Biochemist: The target is a TldD/PmbA family protein: MKFLSQEETKRISDKVLSLTKADQCEVTINGSRRGNIRYARNAVSTAGLIEDTQLVVSVAFGKKQGTASINEFDDKSLEKAVRRAEDLARLAPENPEFMPTPTKQEYKASQTFFQKTADIDPEFRAQVAAYSIENSRKNKLVAAGFFTDGTQFTSIANSNGVFGYQQDTGLDFTLTVRTEDGRGSGWVKRSVGDVSKFDARAASDVAIEKP

The starting design is a 72-residue minibinder: DDYNINDFALLSDDSRRFRRRLFREYGLDFDDLLDRYRNEFRFQQIVNRYLLGIISEDDLRDDLRRFIRRRQ

The predicted pose of the binder on its target:
């Protein structure tokens, strides 16, 4: 499933909103593309790329709510999701957690998307792992670690005319090292949206210096 | 019922001050809330609405407090 633009999420959301017969409707679309590398005992164990995109439609007749989710966004799939959510809403008891669909919006802009982070590739991930493993071996330590990076987007549209869309990038690096006899250990974690703020060698040294 | 939440924005080192402030000012331990509730639709809805600027921080506080109260 491809990463959806603001315009694509707006189009899909507008279709869903046009299909519903409910008093209130909210459409949320989330998607992510994440790469990872995991290593243990000083060797890479797994590496991969995971993509996921989901649409959730939530509708209400009065205070009776129903939700449905789908991963395919053709017109037929969208209609099935709306009808499922409506059917569940009609059968549901009144929801004590019911809250009206928002009509007010307070925007707080910050930069959450960084192209260099979005462009991280398998070679970069392999290099992060290689730094951690090589430095650990030099110091007679056994490394276990995990590095993940990726992009996410979220959109929300509702029947009161609210629409929002945001993209984010991020990475997460963790490394645990232990002495060969198991008596000493070190640990580090780094999590940033902008890869320019991440230095794999400096981060690995933090964990390695602790035992 | 496995709804996604945008966790890059919420768990980064860049958001640490925000999470600490939520705890200090409102008693909301956001790390604990994520651990407990990240897979609940209502929690995801509240958080996603906030992240996209659809609800205010005051609304976030009130909605999360109401959400938590109903689960105690």

How does it sit?

Structural biologist: All structures and binding outcomes here are computed, not measured. Binder helix 4 lies across target strands, with Phe41 and Leu52 packed against them and Arg49 paired with target Glu26. Helix 1 rests Phe8 around target Gly150 and Gly170, while helix 5 meets the target loop bearing Pro96 and Glu97.

Biochemist: True or false: with p.Ser12Leu and p.Phe41Asn, predicted binding falls below the starting design's.

Structural biologist: True, far below. Loop residue Ser12 only grazes target Ser191 and Val192, whereas Phe41 covers target Val56, Ser58 and Thr67. The variant has no reliable pose. Losing that aromatic cover is a plausible cause, but neither mutation is tested alone.

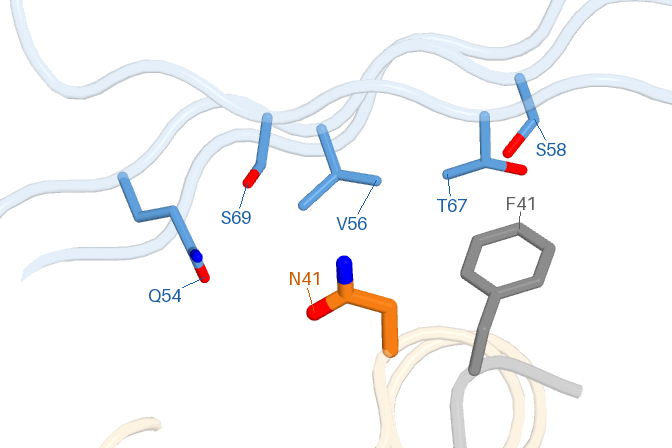
Binder p.Phe41Asn near target Val56, Ser58 and Thr67, with the old side chain gray, the new one orange and target residues blue. These views use one predicted model apiece and draw its polar contacts as dashes; the description keeps to bonds found in a majority of the models.

Biochemist: Briefly, how does p.Asp13His fare against the running best?

Structural biologist: About equally, by prediction. Asp13, in helix 2, hydrogen-bonds to the backbone of target Ser191; histidine merely brushes target Lys197. Binder Leu11 now packs on Ser191, perhaps compensating. The starting design stays.

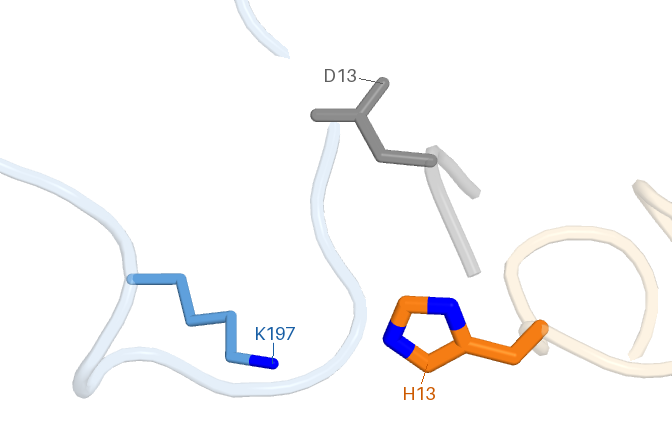
Binder p.Asp13His near target Lys197, with the old binder laid onto the new pose.

Biochemist: Should p.Arg70Phe be avoided?

Structural biologist: No, it boosts predicted binding and becomes the running best. Both side chains pack on target Pro96 and Glu97, but an aromatic ring probably suits proline's nonpolar face better. Elsewhere, binder Asn6 gains a hydrogen bond to target Thr154, while Asp13 loses its bonds to target Ser191.

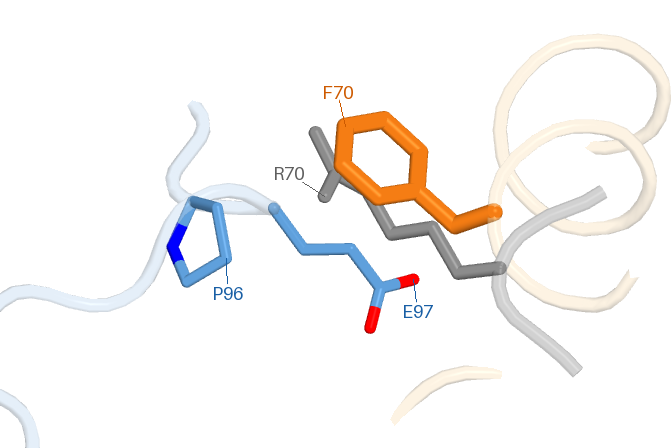
Binder p.Arg70Phe beside target Pro96 and Glu97.

Biochemist: Does p.Asp59Tyr show enhanced predicted affinity over the running best?

Structural biologist: No, comparable. Asp59, in helix 5, has no lasting target contact, and tyrosine only skims target Glu106. The position seems peripheral, and the mutation is not kept.

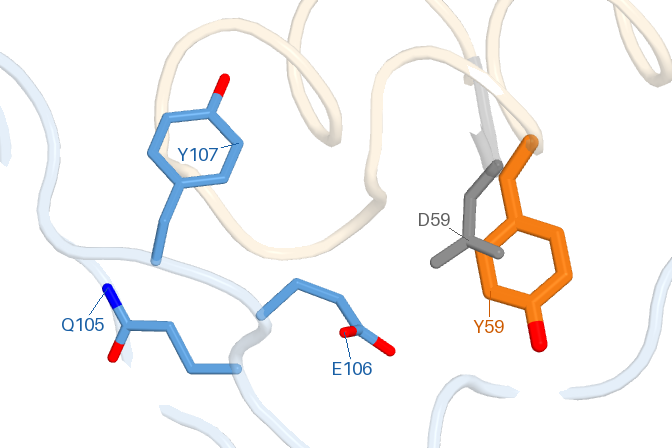
Binder p.Asp59Tyr near target Gln105, Glu106 and Tyr107.

Biochemist: True or false: with p.Gln45Lys, the binder is expected to bind less well than the running best.

Structural biologist: True, less well. Gln45, in helix 4, hydrogen-bonds to target Glu26. Lysine could pair with that acid, yet instead bonds to target Ser58 and packs on Met99. Glutamine's shorter reach apparently fits Glu26 better.

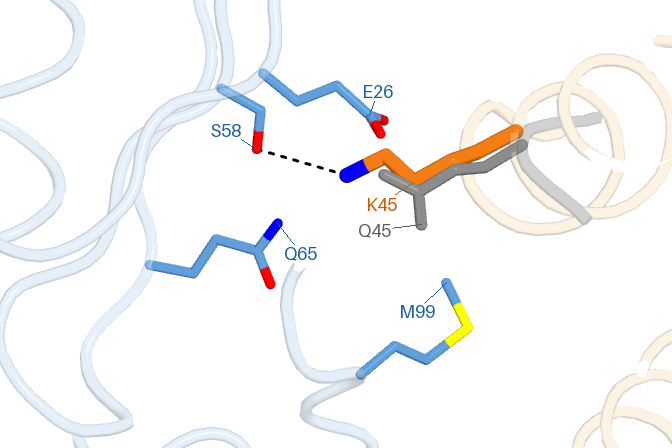
Binder p.Gln45Lys among target Glu26, Ser58, Gln65 and Met99.

Biochemist: How does p.Leu52Phe compare with the running best?

Structural biologist: It is predicted to fare far worse. Leu52 nestles against target Thr154, Ser155, Ile156, Gly164 and Gln166. Phenylalanine touches all these plus Tyr165, so lost local contacts are no explanation. I infer that the rigid ring fits this patch poorly.

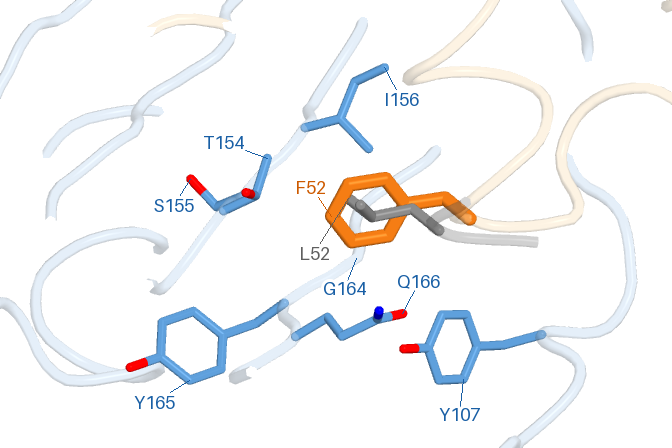
Binder p.Leu52Phe against target Thr154, Ile156, Gly164 and Tyr165.

Biochemist: Should p.Asn48Glu be avoided?

Structural biologist: Yes, predicted binding drops sharply. In the running best, Asn48 of helix 4 lightly touches target Asn30 and Ile156; with glutamate, no dependable pose emerges. A longer, charged side chain may be hard to accommodate against these uncharged strand residues.

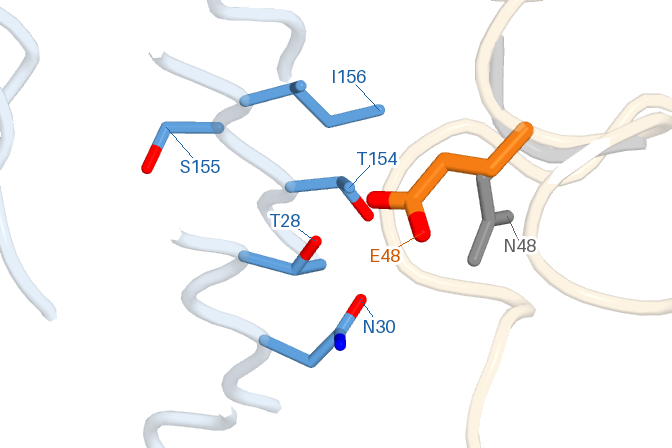
Binder p.Asn48Glu near target Asn30, Thr154 and Ile156, with the variant laid onto the earlier pose.

Biochemist: Does p.Phe67Tyr improve predicted affinity over the running best?

Structural biologist: No, it diminishes it. Phe67, in helix 5, grazes target Glu97, and tyrosine makes no consistent target contact. Distant backbone bonds from binder Asp7 and Phe8 to target Gln152 also disappear, but the contacts don't clearly explain the hydroxyl's cost.

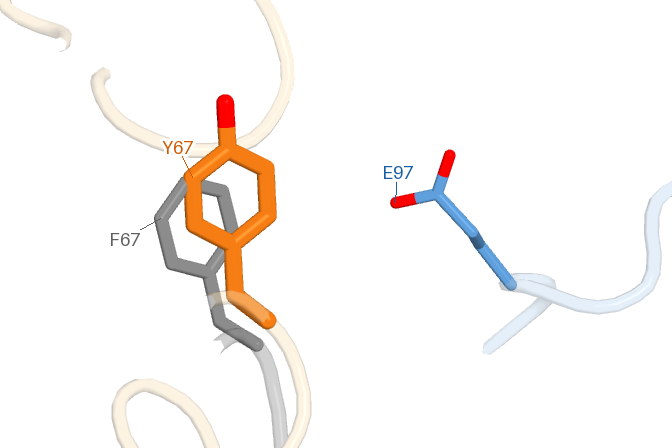
Binder p.Phe67Tyr near target Glu97.

Biochemist: True or false: with p.Leu52Trp, modelled binding no longer matches the running best.

Structural biologist: True, it is far weaker. Like phenylalanine, tryptophan keeps leucine's partners and adds target Tyr165. Both aromatics doing badly suggests limited room here: touching more residues need not mean fitting better.

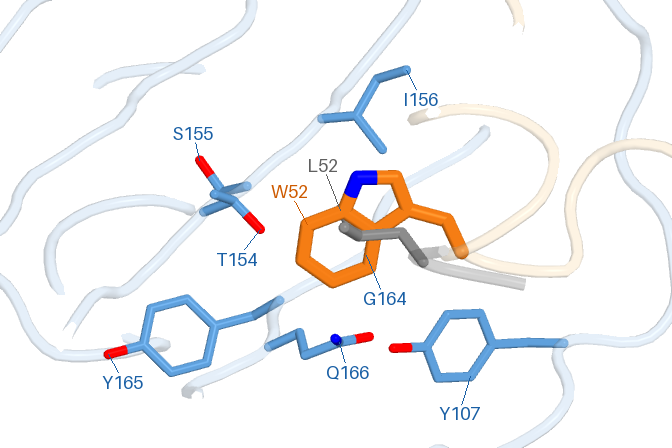
Binder p.Leu52Trp against target Thr154, Ile156, Gly164 and Tyr165.

Biochemist: How do p.Arg49Tyr and p.Phe70Arg fare together?

Structural biologist: Worse than the running best, in the predictions. Tyr49 replaces the salt bridge to target Glu26 with a hydrogen bond, keeping target Pro102 and adding Ile156. Arg70 loses the packing on target Pro96. That reversal undoes an earlier gain, so tyrosine's own effect is uncertain.

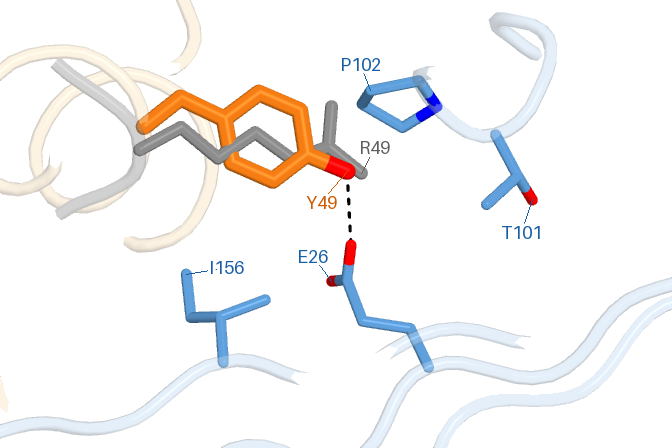
Binder p.Arg49Tyr among target Glu26, Pro102 and Ile156.

Biochemist: Should p.Asn4Ala be avoided?

Structural biologist: Not necessarily; it is predicted to be neutral. Either side chain in this binder loop just brushes target Asn30 and Gln54, so the amide seems dispensable. The running best stands.

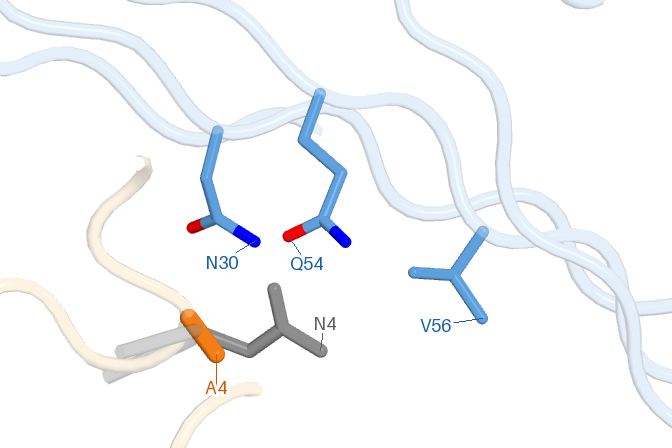
Binder p.Asn4Ala near target Asn30, Gln54 and Val56.

Biochemist: Do p.Asp7Asn and p.Asp59Trp together enhance predicted affinity?

Structural biologist: No, it is comparable, and neither is kept. Neutralizing Asp7, in helix 1, removes its salt bridge to target Arg34, and its backbone bond to target Gln152 goes too. Trp59 gains packing on target Pro102. The effects may cancel, or both may be small.

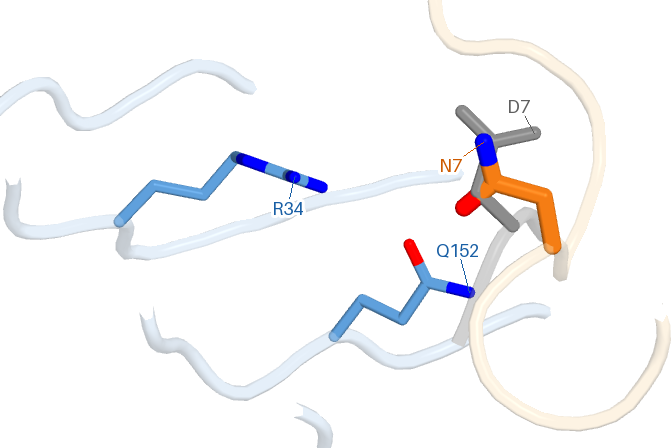
Binder p.Asp7Asn near target Arg34 and Gln152.

Biochemist: True or false: with p.Phe18Met and p.Arg42Leu, predicted binding trails the running best.

Structural biologist: False; it is better, and this becomes the running best. Position 18, in helix 2, has no stable target contact either way. In helix 4, Arg42 packs on target Met99; leucine does too and adds Glu97. Binder Tyr50 also gains packing and a backbone hydrogen bond with target Tyr107. Leucine plausibly suits the nonpolar methionine, but the credit belongs to the pair.

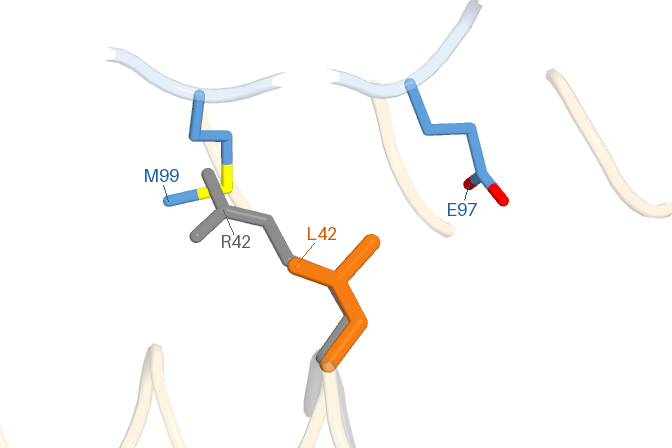
Binder p.Arg42Leu beside target Glu97 and Met99.

Biochemist: How does p.Asp1Ser fare against that running best?

Structural biologist: About equally, by computation, so it is not carried forward. The terminal aspartate has no regular target partner, and serine scarcely reaches target Asp52. This charge seems to matter little.

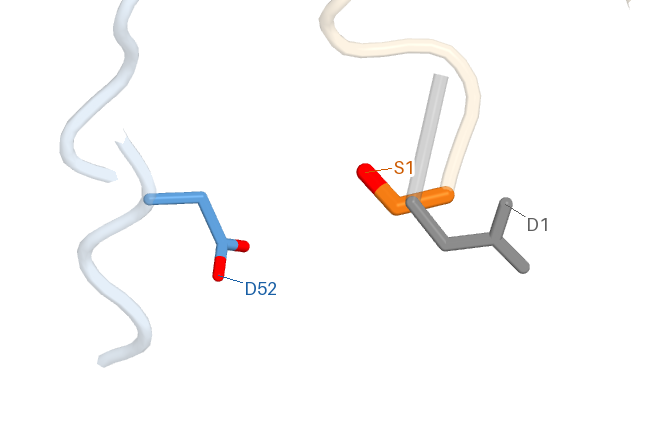
Binder p.Asp1Ser near target Asp52.

Biochemist: Should p.Leu42Trp with p.Phe70Tyr be avoided?

Structural biologist: Not necessarily; the pair is neutral in the predictions. Trp42 keeps target Met99 and trades Glu97 for Ser58 and Gln65. Tyr70 keeps target Pro96 and Glu97 and adds Asn95, while binder Arg71 loses its salt bridge to Glu97. The extra bulk brings no net gain, so the running best stays.

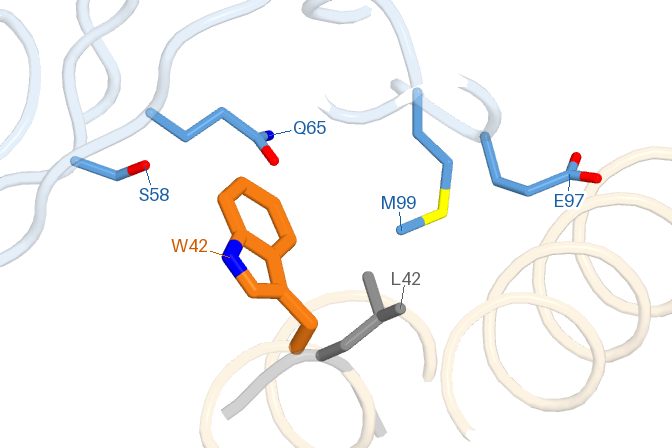
Binder p.Leu42Trp among target Ser58, Gln65, Glu97 and Met99.

Biochemist: Does the variant with p.Leu11Asn and p.Arg49Gln show enhanced predicted affinity?

Structural biologist: No, greatly diminished. Leu11, in helix 1, packs on target Ser191 and Val192, whereas polar asparagine only grazes Ser191. Gln49 keeps target Pro102 but reduces the Glu26 salt bridge to a hydrogen bond. Either loss could be responsible.

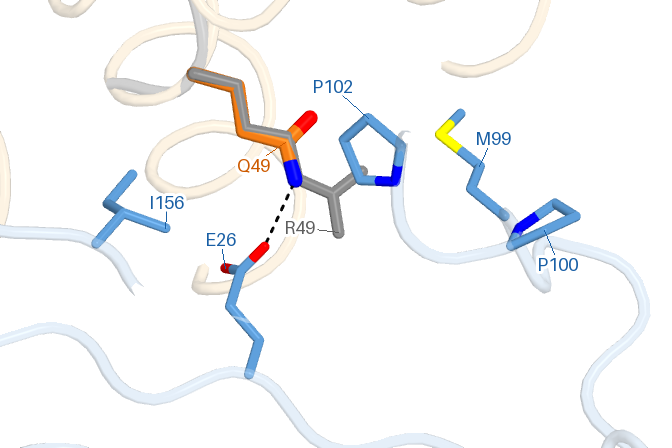
Binder p.Arg49Gln near target Glu26 and Pro102.

Biochemist: True or false: with p.Leu52Phe and p.Arg66Lys, the binder is expected to fall short of the running best.

Structural biologist: True, far short. Arg66, in helix 5, brushes target Met99; lysine packs on target Glu97 and Met99 and bonds to the backbone of Phe98. Phe52 again adds target Tyr165, and loses Leu52's backbone bond to target Gln105. Given its earlier result alone, phenylalanine is the likely cause.

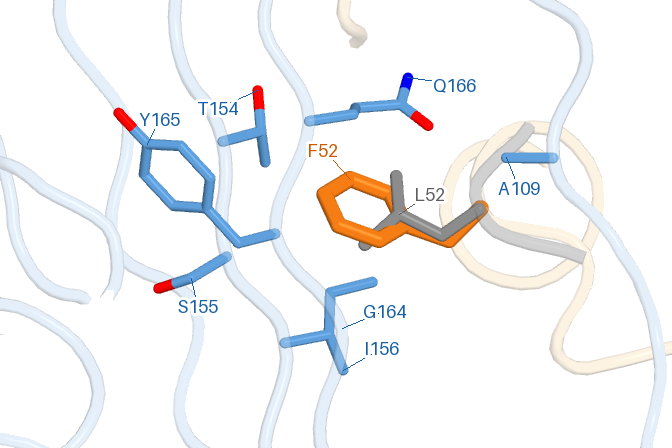
Binder p.Leu52Phe against target Thr154, Ile156, Gly164 and Tyr165.

Biochemist: Which design is best overall?

Structural biologist: The one carrying p.Phe18Met, p.Arg42Leu and p.Arg70Phe, predicted to bind far better than the start, with a confidently modelled interface: DDYNINDFALLSDDSRRMRRRLFREYGLDFDDLLDRYRNEFLFQQIVNRYLLGIISEDDLRDDLRRFIRFRQ

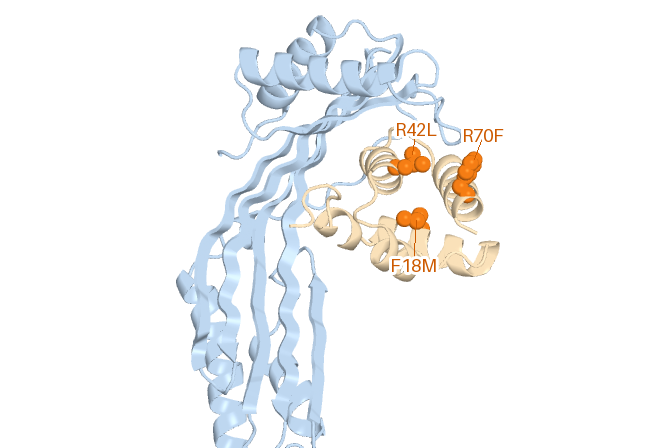
The final complex, target pale blue and binder pale orange, with side chains that differ from the start as orange spheres.

Biochemist: What does this target want from a binder?

Structural biologist: The predictions favor helix 4 lying on the target strands, with leucine at 52 against target Ile156 and Gly164, a neutral asparagine at 48, and Gln45 and positively charged Arg49 meeting target Glu26. On the target loop, they favor an aromatic at 70 over Pro96 and, less certainly, a hydrophobic residue at 42 on Met99.

Binder Phe41 on target Val56 and Leu11 on target Val192 look worth keeping nonpolar, though these positions, like 49, change only in pairs. Binder Phe8 and Ile54 also pack in the modelled interface but are untested. Positions 1, 4, 13 and 59 appear tolerant. The predictions argue most strongly against aromatics at 52 and glutamate at 48, and also against lysine at 45 and tyrosine at 67.